# Substitutions in a minibinder against a HEPN domain-containing protein

The target was a HEPN domain-containing protein: MKESEDAFAHGHLGNSVNRSYYAMFTAARALLALKEKDSSKHSGVIALFNQYIVKVGLLPREFSKFLRDAKRLRENSDYGDFVEITKEDAQVQLEDAKKFVEEAGKTLQKMIENPQ

The starting binder was: SRRAEAAADRFVSLAIRSYNPDDPRPAARLLDALEAYLEAIEEAFREGRPDTDEEYDRLVEEVRRRAEQ

A model of the two together, with the target as the first chain:
């Protein structure tokens, strides 16, 4: 029972990391679409997000870090022979993702009120 | 992972369909749907529930439904 619960918990952590990353990534793409920007590569989306959203002051600089850290953690989860995802890492990323999506919604409202 | 890639494909489709330079409301609906999605994922994580393909597919479909209302 305990061994099964430990294996279950490890799989659950990887899934949580992947799913929260894709929520943030999708939110970033939604904002970039209003800037008429897109990329077929994850790194391209993150670079455009930094350039057209963060550097112009629409979201704080820490949100570019949220995306980069989440992408790295997802990659470790997918290929993670040598990297363990902790419960704390997954929980922090979920909290970051919730803040990211909430603030992206507020930024969208600002973009509506001040179209540029 | 293959499942993560499938989820990415579905979310890419949602982002494309939410694009409208003349109307930001579809993007706003997508963001609201993603917030509810993350709350459901966090609840499952806290409760230690099994992460079944069926539950994940249901959550992703709910994002689509809310975004396209």
């Amino acid at each position: 029972m305990k061994e099964s619960e430990d294996a279950f918990a490890h799989g659950h952590l990887g899934n949580s990391v992947n799913r929260s990353y894709y929520a943030m990534f999708t939110a970033a793409r939604a904002l970039l679409a209003l800037k008429e920007k897109d990329s077929s590569k994850h790194s391209g989306v993150i670079a455009l997000f930094n350039q057209y959203i963060v550097k112009v002051g629409l979201l704080p600089r820490e949100f570019s870090k949220f995306l980069r850290d989440a992408k790295r953690l997802r990659e470790n989860s997918d290929y993670g022979d040598f990297v363990e995802i902790t419960k704390e890492d997954a929980q922090v990323q979920l909290e970051d993702a919730k803040k990211f999506v909430e603030e992206a919604g507020k930024t969208l409202q600002k973009m509506i009120e001040n179209p540029q | 992972s293959r499942r993560a890639e499938a989820a990415a494909d579905r979310f890419v489709s949602l982002a494309i369909r939410s694009y409208n330079p003349d109307d930001p409301r579809p993007a706003a609906r997508l963001l609201d749907a993603l917030e509810a999605y993350l709350e459901a994922i966090e609840e499952a994580f806290r409760e230690g529930r099994p992460d079944t393909d069926e539950e994940y597919d249901r959550l992703v479909e709910e994002v689509r439904r809310r975004a396209e209302q």

Every structure here was computed, and every binding outcome was inferred from those models rather than measured.

## Round 1: A27M and L38W

The A27M/L38W variant was predicted to bind far more weakly than the starting design. Binder Ala27 had rested against target Leu108, and binder Leu38 among target Ala23, Ala97, Lys98 and Val101. With both enlarged, no reliable binding mode emerged, possibly because of crowding.

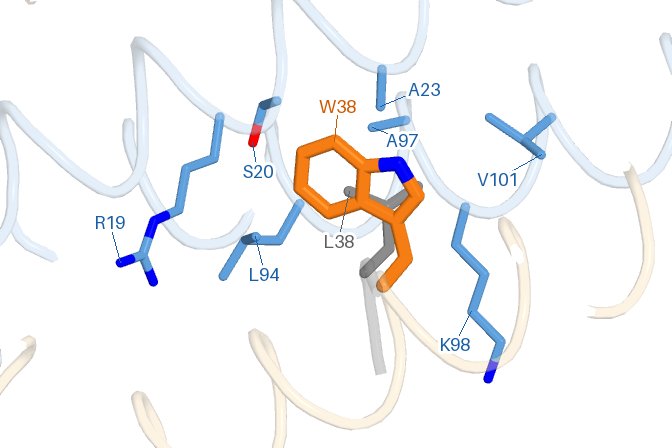
L38W near target Ala23, Ala97, Lys98 and Val101, with the old side chain gray, the new one orange and target residues blue. These views use one predicted model apiece and draw its polar contacts as dashes; the text follows the consensus of the predictions, so the two can differ.

## Round 2: R49I

Taken on its own, R49I appeared to strongly disfavor binding in the model. Binder Arg49, in a loop, only grazed target His12, and isoleucine only grazed target Phe8 and His12. Such faint contacts did not explain the loss.

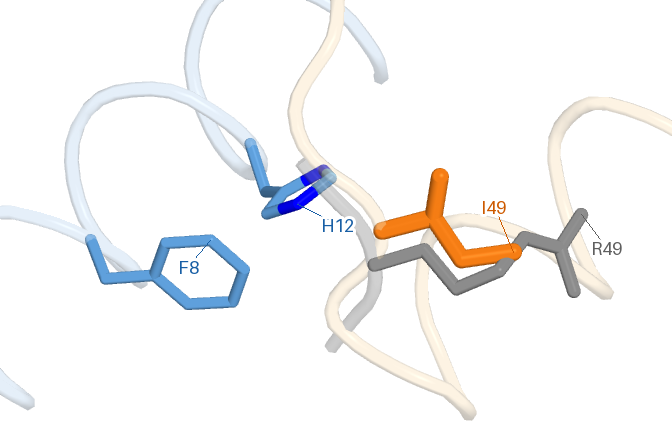
R49I beside target Phe8 and His12.

## Round 3: L31R and R49M

With L31R and R49M, affinity was expected to fall sharply. Binder Leu31 had nestled against target Ala27, Ala104 and Leu108, whereas binder Arg49 was peripheral. The variant could not be placed confidently. Burying a charge in that nonpolar patch was a plausible cause, though position 49 had also proved sensitive.

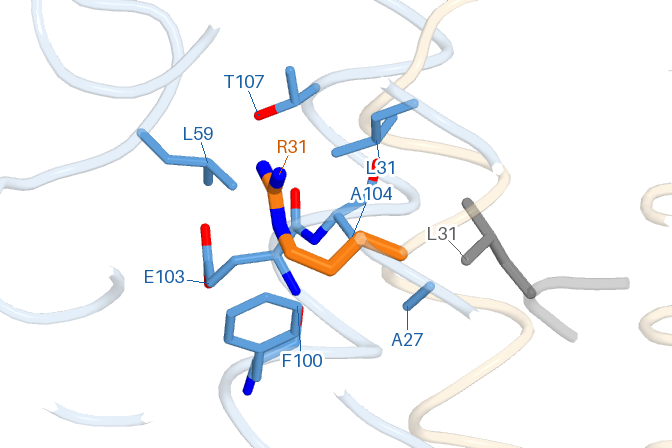
L31R overlaid on the earlier pose, near target Ala27, Leu31 and Ala104.

## Round 4: D51L and Y56R

In silico, the D51L/Y56R variant's affinity declined steeply relative to the current lead, still the starting design. Target Arg19 had formed a salt bridge with binder Asp51 and leaned against binder Tyr56. The variant had no dependable pose, perhaps because that arginine lost an acidic partner and gained a positive neighbor.

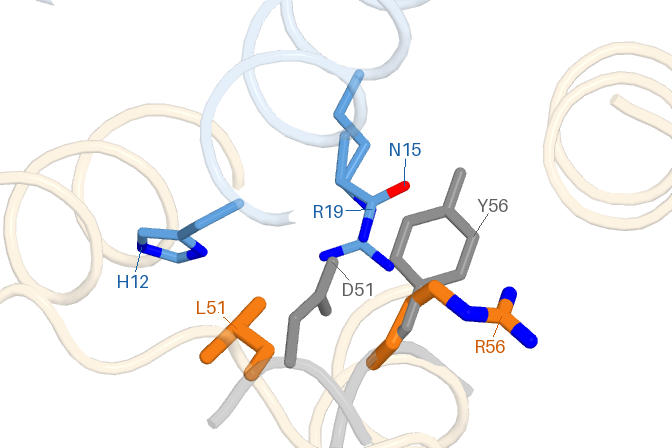
D51L and Y56R overlaid on the earlier pose, with target His12, Asn15 and Arg19.

## Round 5: P21R and Y37W

Against the current lead, P21R with Y37W was predicted to make a poorer binder. Binder position 21 lost its faint touch on target Glu36. At binder position 37, tryptophan kept the contact with target Arg19 but traded target Ala23 for Tyr22. Either substitution could have been responsible.

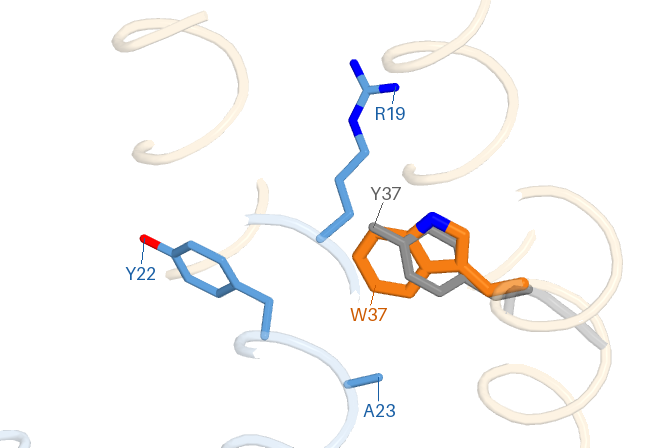
Y37W with target Arg19, Tyr22 and Ala23.

## Round 6: L31S and F45Y

Together, L31S and F45Y greatly decreased the binder's computed affinity. Binder Leu31 had covered a nonpolar patch, and binder Phe45 had sat among target Leu13, Ser16, Lys87, Ala90, Gln91 and Leu94. No convincing complex remained. Both substitutions brought hydroxyl groups, which can be costly to bury without a partner.

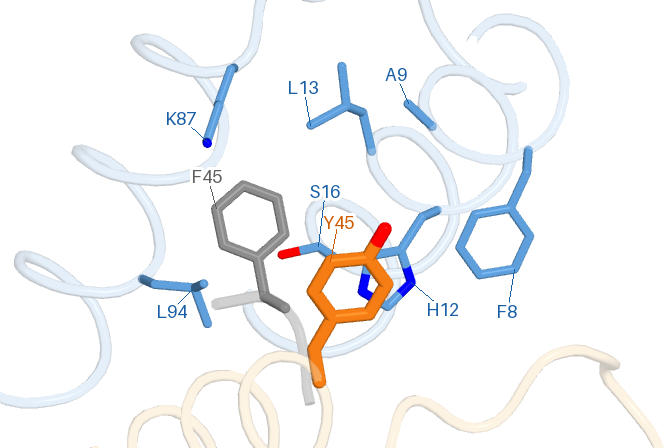
F45Y overlaid on the earlier pose, near target Leu13, Ser16, Lys87 and Leu94.

## Round 7: A7E

The A7E variant was predicted to be a stronger binder than the current lead. Binder Ala7, on helix 1, had made no lasting contact, while glutamate reached target Arg19 and formed a salt bridge, the likely source of the gain. Binder Arg3 also came near that arginine. A7E was carried forward.

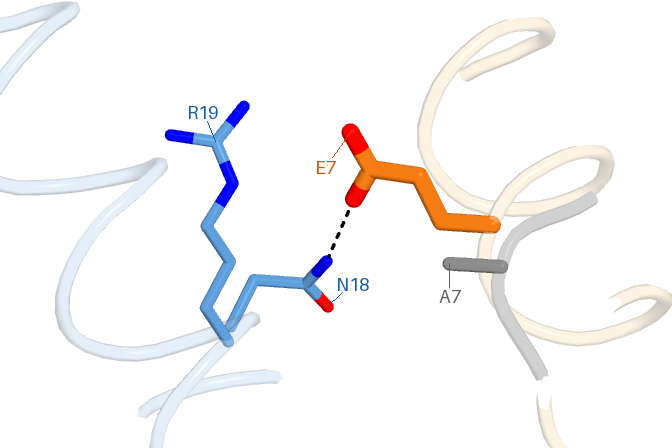
A7E with target Asn18 and Arg19.

## Round 8: L30K and L31I

As a pair, L30K and L31I appeared to heavily disfavor modelled binding. Binder Leu30 had lain against target Thr26, and binder Leu31 against target Ala27, Ala30, Ala104 and Leu108. The variant found no well-defined placement. The added charge, the altered branching or both may have spoiled the fit.

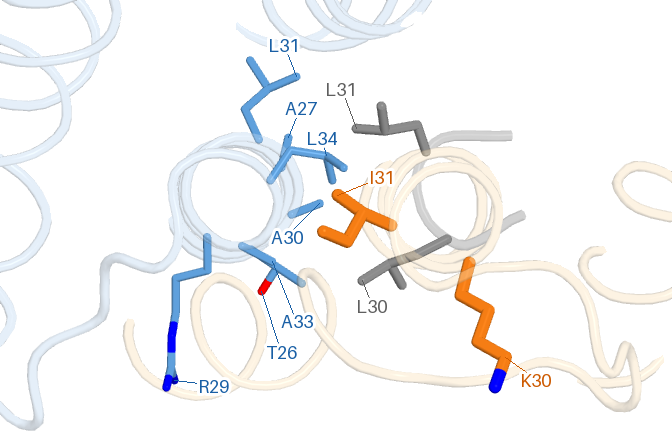
L30K and L31I overlaid on the earlier pose, near target Thr26, Ala27, Arg29 and Ala30.

## Round 9: P21S

With P21S, affinity was expected to drop substantially. Binder Pro21 had pressed against target Glu36, whereas serine merely brushed target Leu34 and Glu36. Farther away, binder Glu7 lost its salt bridge and binder Asp51 its hydrogen bond to target Asn15. Proline's rigidity may have helped this loop position the binder.

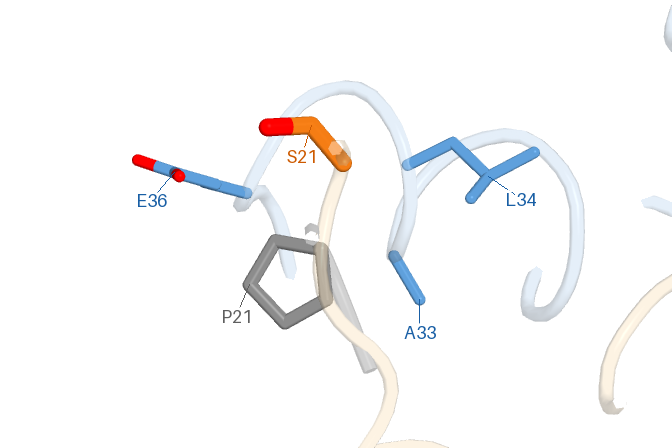
P21S with target Ala33, Leu34 and Glu36.

## Round 10: N20D and L34S

The N20D/L34S variant's calculated affinity fell far below the current lead's. Binder Asn20 had only skimmed the target, but binder Leu34 had been seated against target Ala23, Thr26, Ala27 and Val101. The pose became uncertain, plausibly through lost hydrophobic packing, although neither substitution was tested alone.

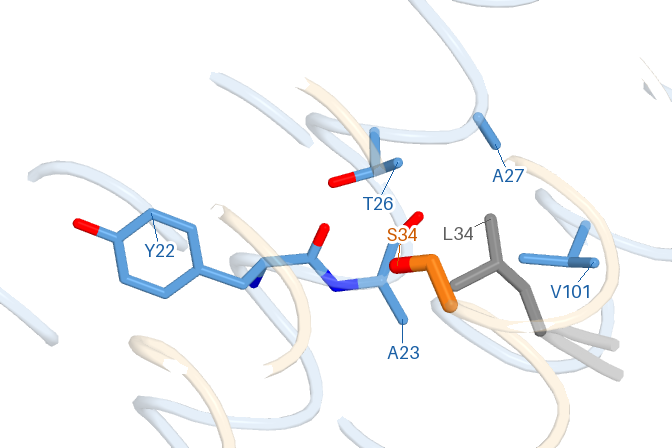
L34S overlaid on the earlier pose, with target Ala23, Thr26, Ala27 and Val101.

## Round 11: V12K and I16D

Against the current lead, V12K with I16D was predicted to make a better binder. Binder position 12 scarcely reached target Arg29 before or after. Binder Asp16 turned a similarly faint contact into a salt bridge with Arg29, despite lying near the like-charged target Asp38. Binder Glu39 also paired with target Lys98. The new bridges offered an explanation, but neither substitution could be credited alone. Both joined A7E in the current lead.

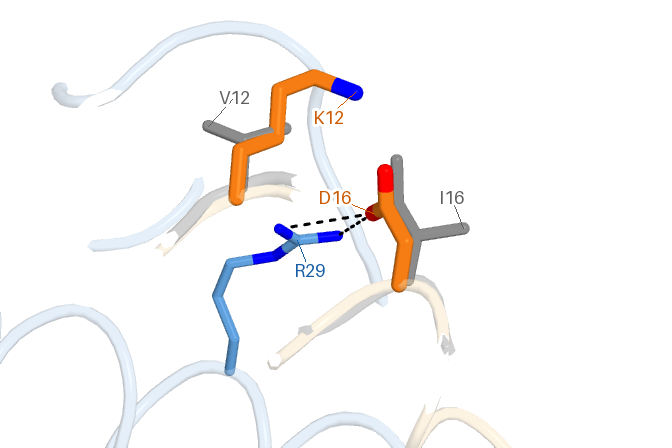
V12K and I16D beside target Arg29.

## Round 12: R3E and L34I

Within the binder, R3E and L34I decreased predicted affinity. Binder position 3 no longer held a positive charge near target Arg19, but the glutamate found no stable partner. At binder position 34, isoleucine retained target Ala23 and Thr26 while exchanging Ala27 for Val101. Its branching may have fitted less well, though R3E could have contributed.

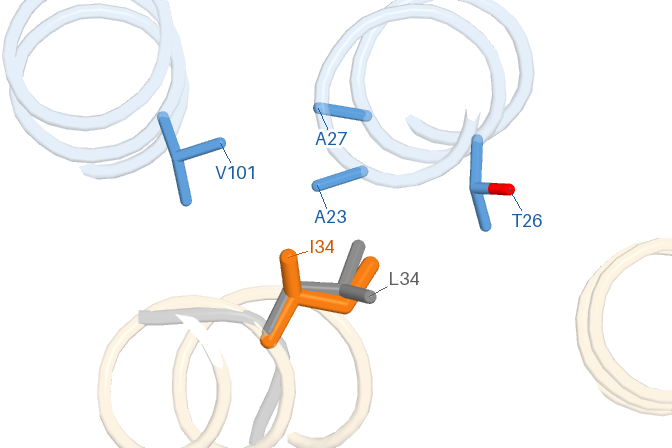
L34I with target Ala23, Thr26, Ala27 and Val101.

## Round 13: L34T

The L34T variant was modelled as a weaker binder than the current lead. Binder Leu34 had contacted target Ala23, Thr26 and Ala27, whereas threonine met target Ala23 and Val101. The shorter, more polar side chain probably covered this surface less effectively.

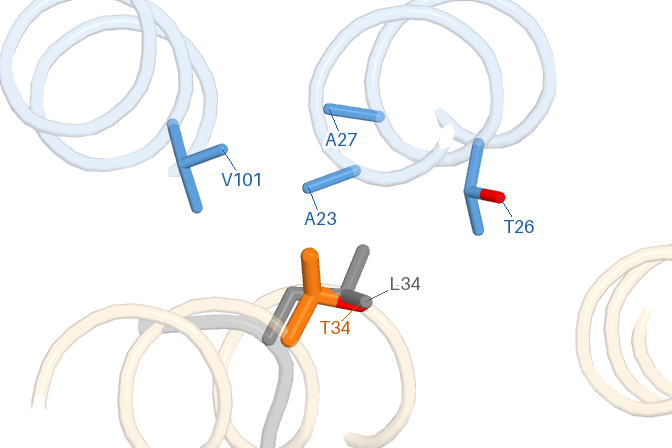
L34T with target Ala23, Thr26, Ala27 and Val101.

## Round 14: L34F

On its own, L34F appeared to severely disfavor binding in the prediction. Phenylalanine lost the leucine's contacts and only grazed target Val101, with the binder sitting differently. The ring was probably too bulky for the site.

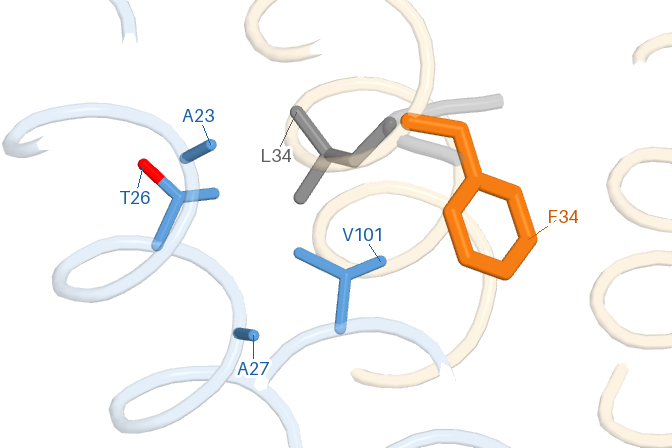
L34F with target Ala23, Thr26, Ala27 and Val101.

## Round 15: E7H and E42F

With E7H and E42F, affinity was expected to stay about level. The binder lost salt bridges from Glu7 to target Arg19 and from Glu42 to target Lys98, but its new Phe42 lay against target Leu94, Glu95 and Lys98. Added packing may have offset the lost charge pairs. Neither substitution was kept.

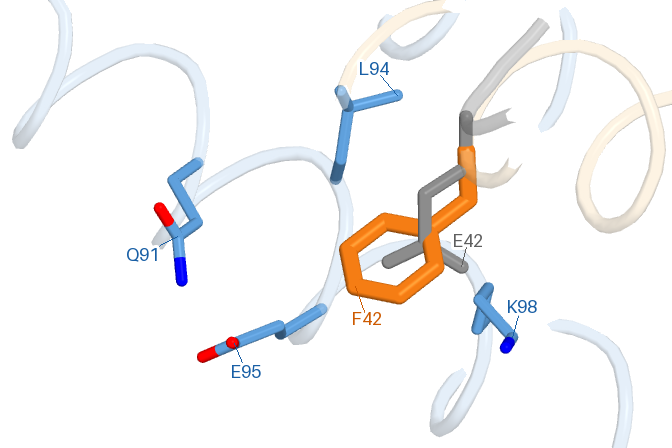
E42F with target Gln91, Leu94, Glu95 and Lys98.

## Round 16: Y37N

In silico, the Y37N variant's affinity declined sharply from the current lead's. Binder Tyr37 had covered target Ala23, while asparagine made no consistent contact. Binder Ala27 and Leu31 also lost touch with target Ala30, suggesting that the tyrosine helped seat helix 2.

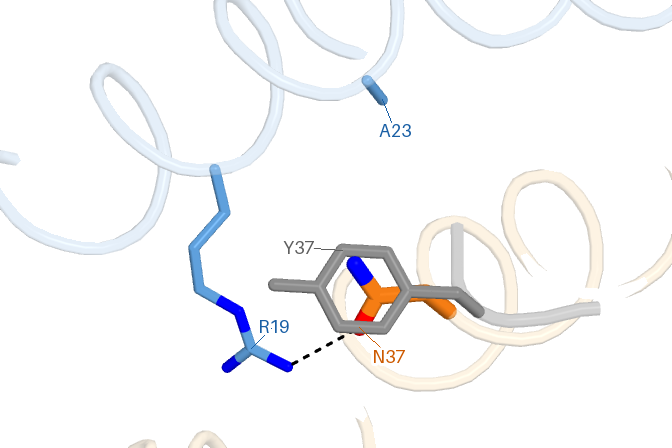
Y37N with target Arg19 and Ala23.

## Round 17: F11K

F11K was predicted to leave the binder much poorer than the current lead. Binder Phe11 had spanned target Tyr22 and Thr26, but lysine kept only Tyr22. Binder Glu7 lost its salt bridge and binder Ala8 its contact with target Tyr22, so the ring may have anchored helix 1.

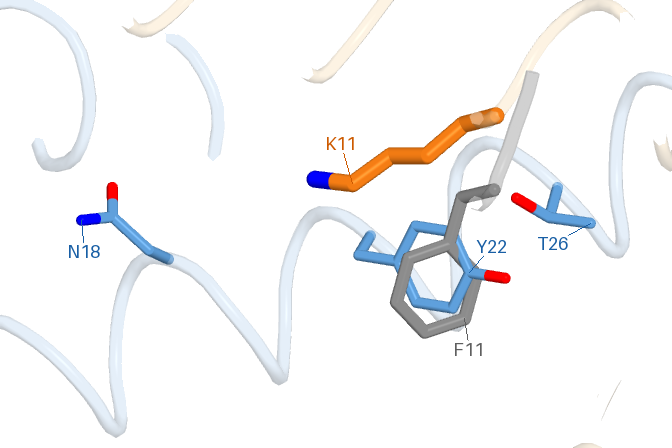
F11K with target Asn18, Tyr22 and Thr26.

## Round 18: L38R and R49K

Together, L38R and R49K greatly reduced computed affinity. Binder Leu38 had been surrounded by target Ser20, Ala23, Ala97, Lys98 and Val101. The binder adopted another pose, with neither new side chain holding a contact. Charge in the leucine's largely nonpolar site was a likely problem, though R49K could also have mattered.

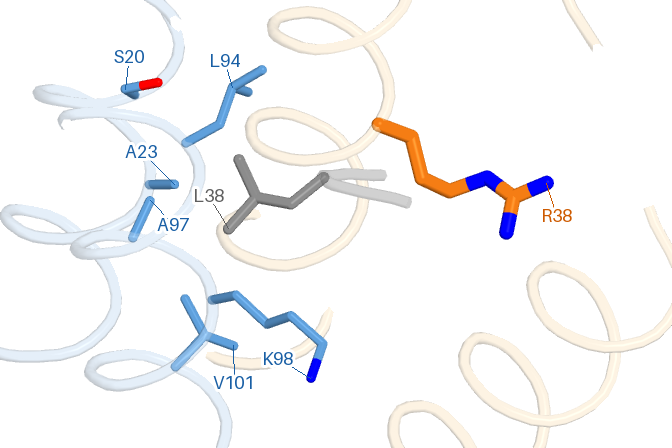
L38R with target Ser20, Ala23, Ala97, Lys98 and Val101.

## The final design and what the target wants

The best design came from round 11 and carried A7E, V12K and I16D. It had a confidently modelled interface and was predicted to bind far better than the start.

Its sequence was: SRRAEAEADRFKSLADRSYNPDDPRPAARLLDALEAYLEAIEEAFREGRPDTDEEYDRLVEEVRRRAEQ

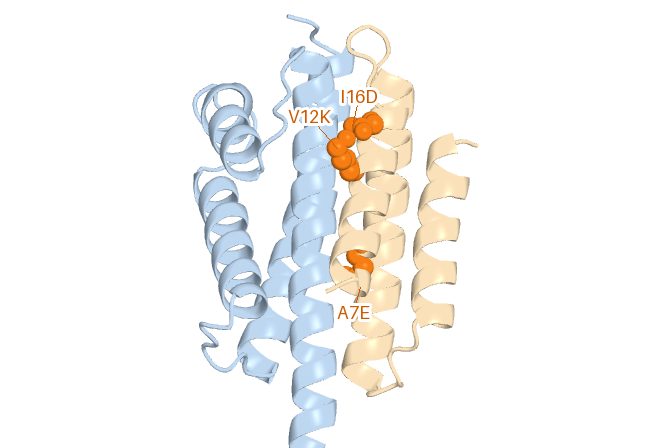
The final complex, with the target pale blue, the binder pale orange and the A7E, V12K and I16D side chains as orange spheres.

The predictions favored a hydrophobic face on binder helix 2, with Leu30, Leu31, Leu34, Tyr37, Leu38 and Phe45 against the target's alanine-rich helices. The evidence was clearest at position 34, where leucine beat both a smaller polar residue and a larger aromatic one, and at Tyr37. The others were changed only in pairs. The models also preferred the binder's aromatic Phe11 over target Tyr22 and Thr26, its rigid Pro21 and, for unclear reasons, its Arg49.

Around that core, the predictions favored acidic binder residues facing basic target residues: Glu7 and Asp51 toward Arg19, Asp16 toward Arg29, and Glu39 and Glu42 toward Lys98, although a variant with His7 and Phe42 did about as well. They argued against putting charge, small polar groups or extra bulk into the hydrophobic core.